# A minibinder for PTS sugar transporter subunit IIA

Our target was PTS sugar transporter subunit IIA from Bacillaceae, possibly just one domain of it.

Target sequence: MMTALILAGHDQFPEGLKHTGEFISGSEAGVEICPLHSEESTDTYKEKLLSTINQMDEDAPVIVLCDLIGGTPFKAALEIARSTKKQVRIIAGINLPGLLTGIMLKDSLSVDELVKEIIKETQDSVKAF

Starting binder: QKESAKEAIEAFREEFRKALRKIKAIVRRSGGKELSSEDKEKVLKLASEVQKFLHFFIEKLLQ

The predicted pose of the binder on its target:
Amino acid sequence: MMTALILAGHDQFPEGLKHTGEFISGSEAGVEICPLHSEESTDTYKEKLLSTINQMDEDAPVIVLCDLIGGTPFKAALEIARSTKKQVRIIAGINLPGLLTGIMLKDSLSVDELVKEIIKETQDSVKAF
Amino acid sequence: QKESAKEAIEAFREEFRKALRKIKAIVRRSGGKELSSEDKEKVLKLASEVQKFLHFFIEKLLQ
């Protein structure tokens, strides 16, 4: 069971989170990125995200990990999920602990179980002091 | 203080890599099939220990 992870977000967010996740874990993540740059149109970005999803193994489910619910990366992922035969799931509001959980578990759980574990850790990691 | 933070990150990396190796071994022995309930529990326990390590040891080193 192998799930593909794609970080989709604004500007440097996908690169930064991937890089930090690999730095902290000391592991190559096997996580793809699809950043939205300020000069890109919505249509150009959607085509880029679709291309990224199609580069994944045809039988692998995909989780698109987004920075902001309602942002262009999120909306593009939602439109693609509705139109593709691939299983595409979307998580908005991802953080570093959620990404690390995804990296650890993406090859061992079903996509539905993996989504639940990523959300759980993303939420559980947020604390105030 | 900077030396202590570097040591904490290296300790986390080692624990992360150990857990990932064990998880991958469990996945390999399943032969691409869905994991048994027992193996899923083992995988989730390994992940949980890494998550606890991140929260606990980093917090201790910042004291």
């Amino acid at each position: 069971m192998m799930t593909a992870l794609i970080l989709a977000g604004h500007d440097q967010f996908p690169e930064g989170l991937k890089h930090t996740g690999e730095f902290i874990s000391g592991s190559e993540a096997g996580v793809e990125i699809c950043p939205l740059h300020s000069e890109e149109s919505t249509d150009t970005y959607k085509e880029k995200l679709l291309s990224t999803i199609n580069q994944m193994d045809e039988d692998a489910p995909v989780i698109v990990l987004c920075d902001l619910i309602g942002g262009t990366p999120f909306k593009a992922a939602l439109e693609i999920a509705r139109s593709t035969k691939k299983q595409v799931r979307i998580i908005a509001g991802i953080n570093l602990p959620g990404l690390l959980t995804g990296i650890m578990l993406k090859d061992s759980l079903s996509v539905d179980e993996l989504v639940k574990e990523i959300i759980k850790e993303t939420q559980d990691s947020v604390k105030a002091f | 203080q900077k030396e202590s933070a570097k040591e904490a990150i290296e300790a986390f990396r080692e624990e992360f890599r150990k857990a990932l190796r064990k998880i991958k071994a469990i996945v390999r022995r399943s032969g691409g099939k869905e994991l048994s309930s027992e193996d899923k529990e083992k995988v989730l326990k390994l992940a949980s220990e890494v998550q606890k390590f991140l929260h606990f040891f980093i917090e201790k080193l910042l004291q």

Every structure and every effect on binding here came from computation rather than experiment.

## The binder's N-terminus and first helix

With isoleucine in place of Lys2, the binder was predicted to outperform the starting design. Neither side chain touched the target steadily, so local contacts offered no explanation, though far away the binder's Leu62 gained contact with target Phe129. This became the working design.

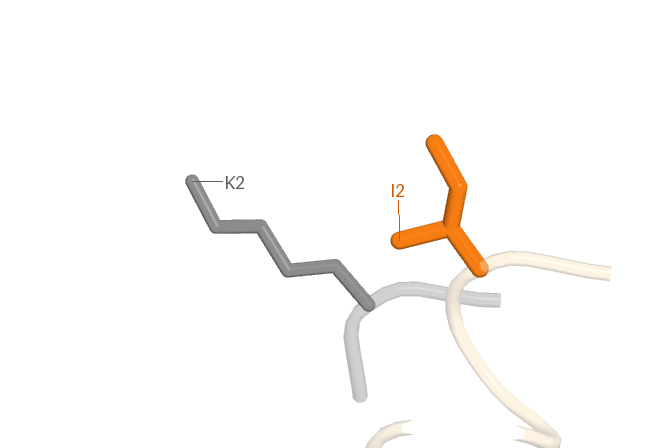
Isoleucine in place of Lys2, with no target residue near enough to draw; in close-ups, old side chains are gray, new ones orange and target residues blue. In every panel, a dashed line is a polar contact in that particular model; the discussion ignores those that don't recur across predictions.

Arginine in place of Phe16, glutamate in place of Arg17 and methionine in place of Leu35 were together likely very detrimental to binding. The complex could no longer be modelled reliably. Phe16 had rested on target Ile24, Leu100 and Met104, an oily surface ill suited to a charge, but any of the mutations could have been responsible.

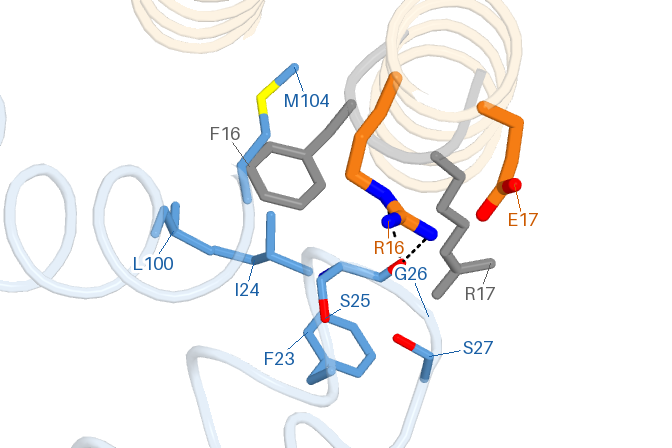
Arginine in place of Phe16 and glutamate in place of Arg17, near target Phe23, Ile24, Leu100 and Met104.

I'd call methionine in place of Arg17, tyrosine in place of Leu35 and threonine in place of Val43 a heavy predicted loser. Again no trustworthy pose emerged. Arg17 had hydrogen-bonded to the backbone of target Phe23 and Ile24, which methionine's side chain cannot do, while Leu35 and Val43 had both leaned on target Ser108.

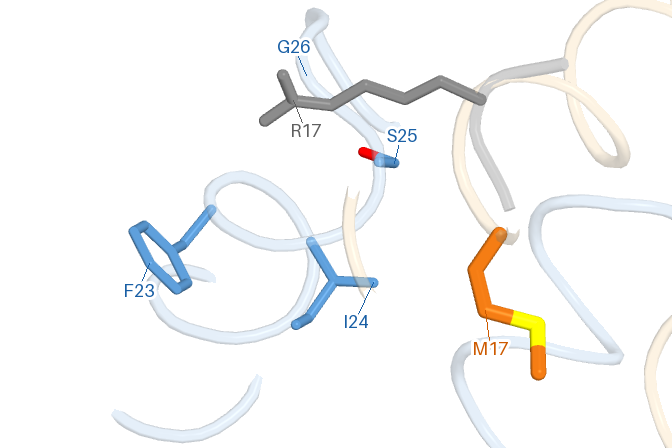
Methionine in place of Arg17, laid onto the earlier design's pose, beside target Phe23 to Gly26.

## Polar contacts along both helices

With leucine in place of Gln1, valine in place of Gln51 and tyrosine in place of His55, the binder was predicted to underperform the working design. Position 1 made no steady contact either way, and tyrosine kept histidine's hydrogen bond to target Glu121. Valine lost glutamine's bond to target Thr101, a plausible but unisolated cause.

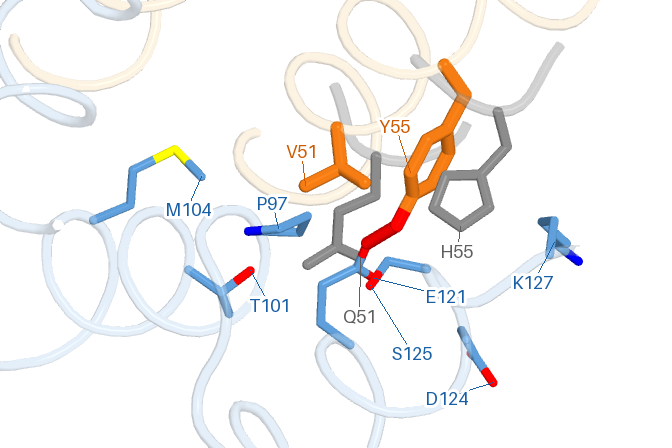
Valine in place of Gln51 and tyrosine in place of His55, near target Thr101, Glu121 and Ser125.

Asparagine in place of Arg13 was likely very harmful to binding. Arginine had lain against target Phe23 and Ile24 and hydrogen-bonded to the Phe23 backbone. Asparagine, perhaps too short to do that job, left the binder without a dependable pose.

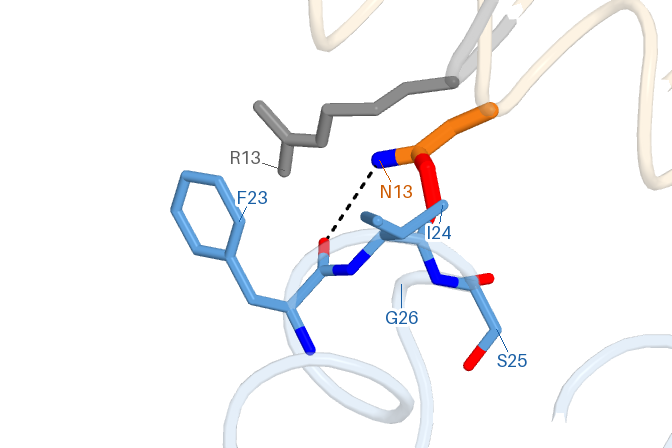
Asparagine in place of Arg13, beside target Phe23 and Ile24.

I'd count glutamate in place of Lys33, phenylalanine in place of Val43 and asparagine in place of Gln51 as a large predicted loss. The binder could not be placed with confidence. Lys33 had made no steady contact, so I suspected crowding by phenylalanine near target Ser108, or asparagine falling short of target Thr101.

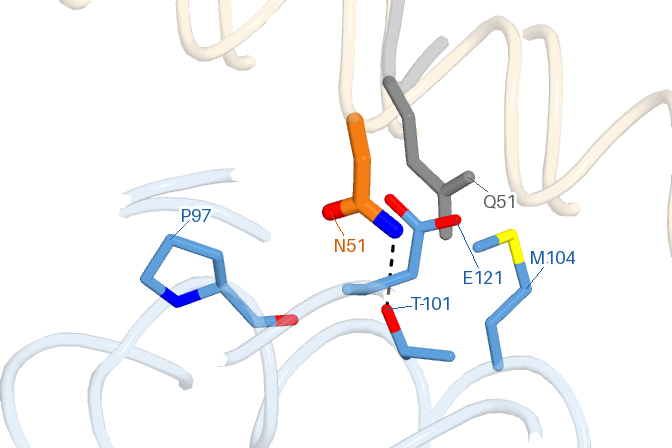
Asparagine in place of Gln51, near target Thr101 and Glu121.

## The outer positions of the first helix

With leucine in place of Ala8, lysine in place of Glu15 and alanine in place of Lys18, the binder was predicted to beat the working design. None of these positions contacted the target steadily, before or after. The effect may have been indirect, since the binder's Phe16 now reached target Ser27 and its Leu54 reached target Pro97. All three mutations were carried forward.

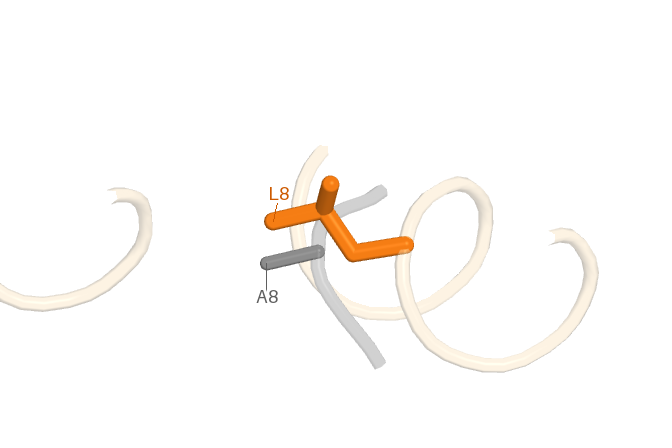
Leucine in place of Ala8, with no target residue close enough to show.

## The second helix and the connecting loop

Arginine in place of Gln51 was likely neutral for binding. It gave up the hydrogen bond to target Thr101 and formed salt bridges with target Glu117 and Glu121, apparently an even trade. The working design kept glutamine.

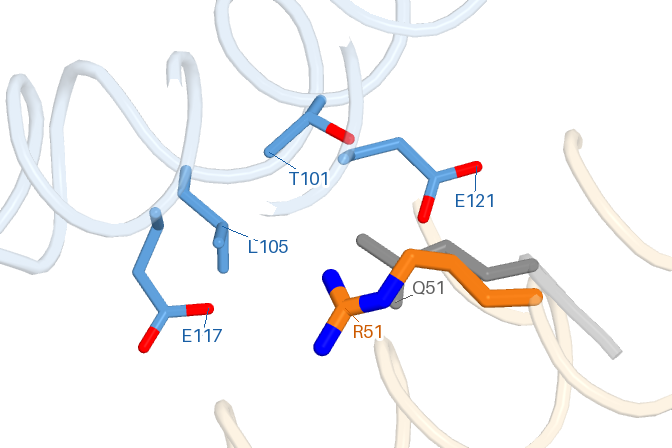
Arginine in place of Gln51, near target Thr101, Glu117 and Glu121.

I'd call lysine in place of Leu35 a predicted loser. Both side chains sat against target Ser108, so the contacts explained little. Leucine's branched, nonpolar tip may simply have settled there better than a flexible, charged one.

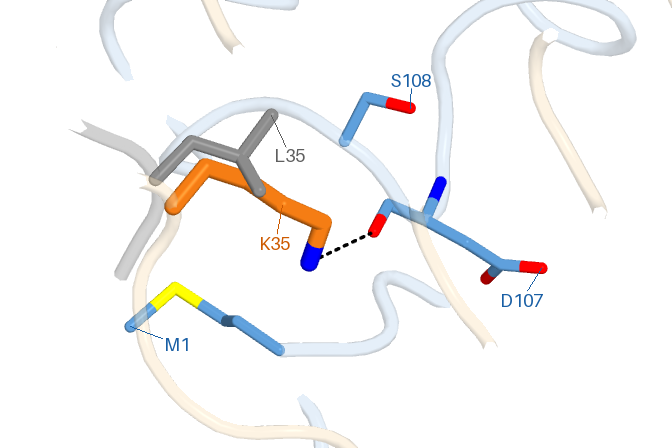
Lysine in place of Leu35, near target Met1, Asp107 and Ser108.

With proline in place of Glu34, leucine in place of Val50 and arginine in place of Gln51, the binder was expected to match the working design. Proline lost glutamate's contact with target Met1, and leucine only grazed target Met104, where valine had packed. Arginine again exchanged the bond to target Thr101 for a salt bridge to Glu121. Nothing was kept.

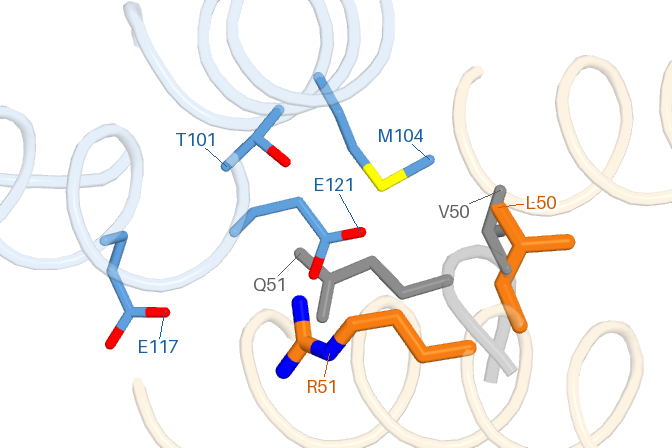
Leucine in place of Val50 and arginine in place of Gln51, near target Met104 and Glu121.

## The hydrophobic patch and its rim

Leucine in place of Phe16, lysine in place of Leu44 and alanine in place of Val50 were together likely beneficial for binding. Lysine kept the old packing on target Leu109 and Glu117 and added a salt bridge to Glu117. Leu16 covered less of the target than phenylalanine had, and Ala50 no longer reached target Met104. This variant became the working design.

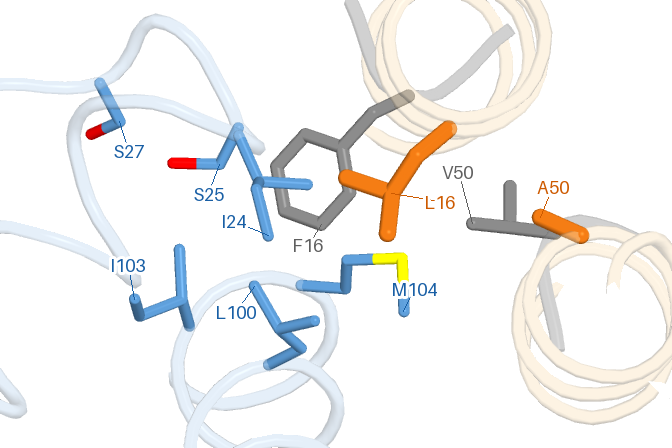
Leucine in place of Phe16 and alanine in place of Val50, near target Leu100, Ile103 and Met104.

I'd call phenylalanine in place of Leu16 a predicted winner, and it was kept. The ring retained leucine's contacts with target Ser25, Leu100 and Met104 and added Ile24, probably filling the patch better. This reversal suggested that the previous gain had come from Lys44, Ala50 or both.

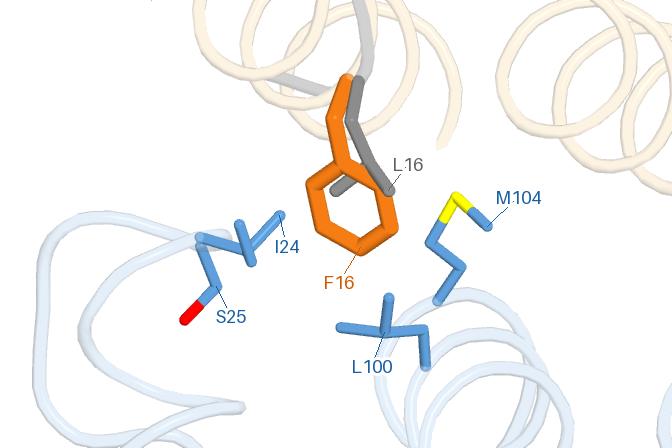
Phenylalanine in place of Leu16, against target Ile24, Ser25, Leu100 and Met104.

With phenylalanine in place of Arg13, the binder was predicted to fall far behind the working design. The ring still touched target Phe23 and Ile24, but the charge and backbone hydrogen bond were gone. The binder's Ile9 and Phe12 also lost their contacts with those residues, so the rigid ring may have disturbed its neighbours.

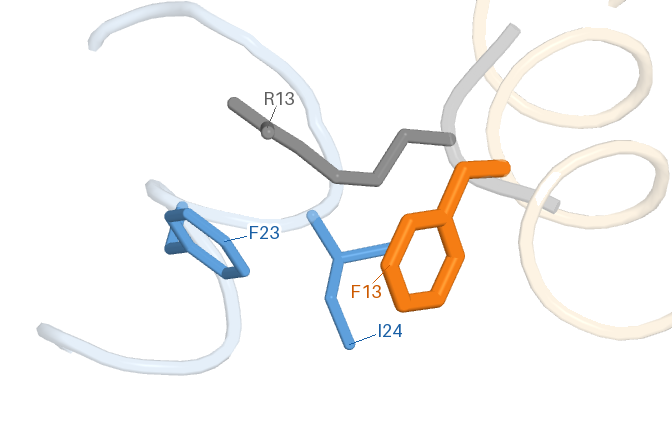
Phenylalanine in place of Arg13, beside target Phe23 and Ile24.

## The loop and the first helix

Lysine in place of Leu35, tried on this newer background, was likely very detrimental to binding. It stayed on target Ser108 and even hydrogen-bonded to the backbone of target Asp107. However, the binder's Val27 lost contact with Ser108 and its Lys40 with target Leu109, hinting that leucine had helped seat this region.

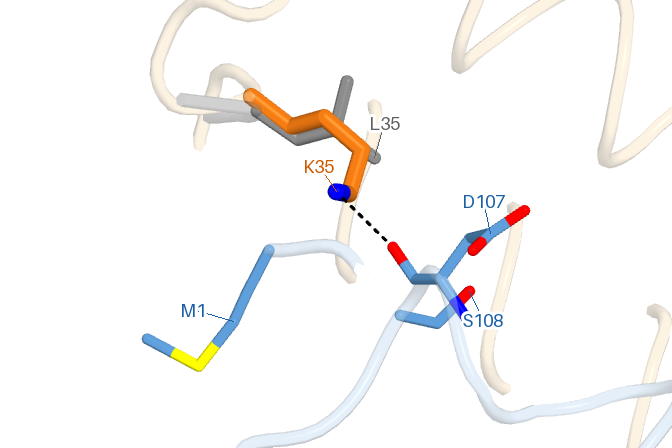
Lysine in place of Leu35, with the old binder laid onto the new pose, near target Asp107 and Ser108.

I'd rate tyrosine in place of both Phe12 and Phe16, with isoleucine in place of Leu35, a major predicted setback. All three kept their contacts, and Tyr16 added a hydrogen bond to the backbone of target Leu100. Burying hydroxyls on an oily surface may have been costly, though the loop mutation could also have contributed.

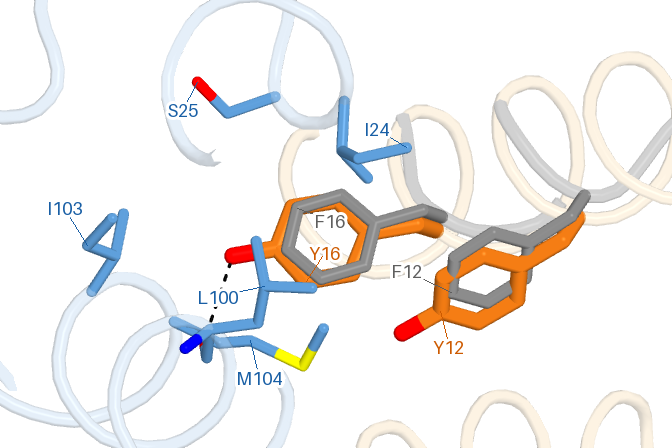
Tyrosine in place of Phe12 and Phe16, near target Ile24, Leu100 and Met104.

With phenylalanine in place of Leu20, tyrosine in place of Leu35 and histidine in place of Lys44, the binder was predicted to do far worse than the working design. Phe20 reached beyond target Met104 to Ser25 and Ile103, and Tyr35 bonded to the backbone of target Asp107, but His44 lost the salt bridge to target Glu117. That loss or the added bulk might have been to blame.

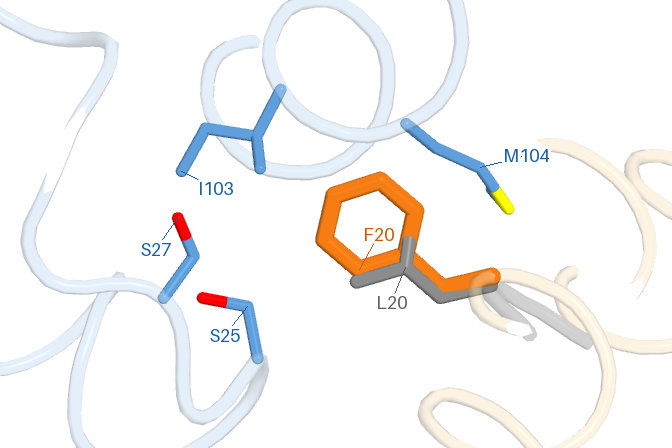
Phenylalanine in place of Leu20, near target Ser25, Ile103 and Met104.

Lysine in place of Arg13 was likely neutral for binding, and arginine stayed. Lysine packed against target Phe23 and Ile24 without the backbone hydrogen bond, so that bond appeared dispensable. Given asparagine and phenylalanine, I inferred that a long, flexible, positive side chain mattered more.

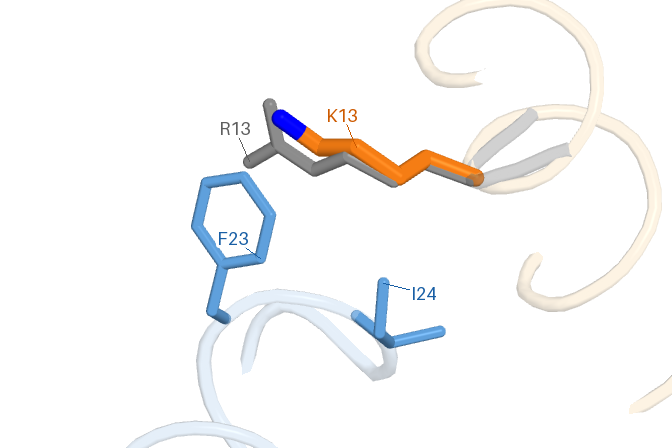
Lysine in place of Arg13, beside target Phe23 and Ile24.

## The interface as a whole

The best design carried Ile2, Leu8, Lys15, Ala18, Lys44 and Ala50. Its interface was modelled with confidence, and it was predicted to bind far better than the start.

Final binder: QIESAKELIEAFREKFRAALRKIKAIVRRSGGKELSSEDKEKVKKLASEAQKFLHFFIEKLLQ

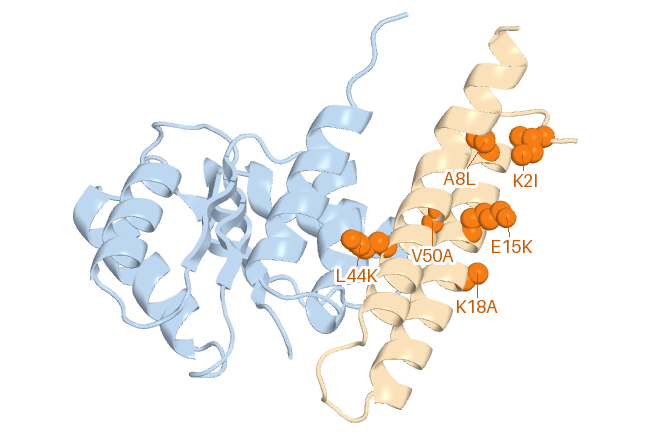
The final complex, with the target pale blue, the binder pale orange and side chains that differ from the start as orange spheres.

So what did this target want? The predictions favored nonpolar cover for its Ile24, Leu100 and Met104, supplied by the binder's Phe12, Phe16 and Leu20, with phenylalanine beating leucine at 16. Beside target Phe23, they favored arginine or lysine at binder position 13. Arg17 bonded to the same stretch of backbone, though it was never changed alone.

At target Ser108, the predictions favored keeping the binder's Leu35 and Val43, with firmer evidence for the leucine. Target Glu113 and Glu117 paired with the binder's Lys40 and Lys44, and binder position 51 accepted glutamine or arginine near target Glu121.

The predictions argued against asparagine or phenylalanine at binder position 13 and lysine at 35 and, less certainly, against charges or hydroxyls on the hydrophobic patch. An extra hydrogen bond or salt bridge did not by itself guarantee better predicted binding.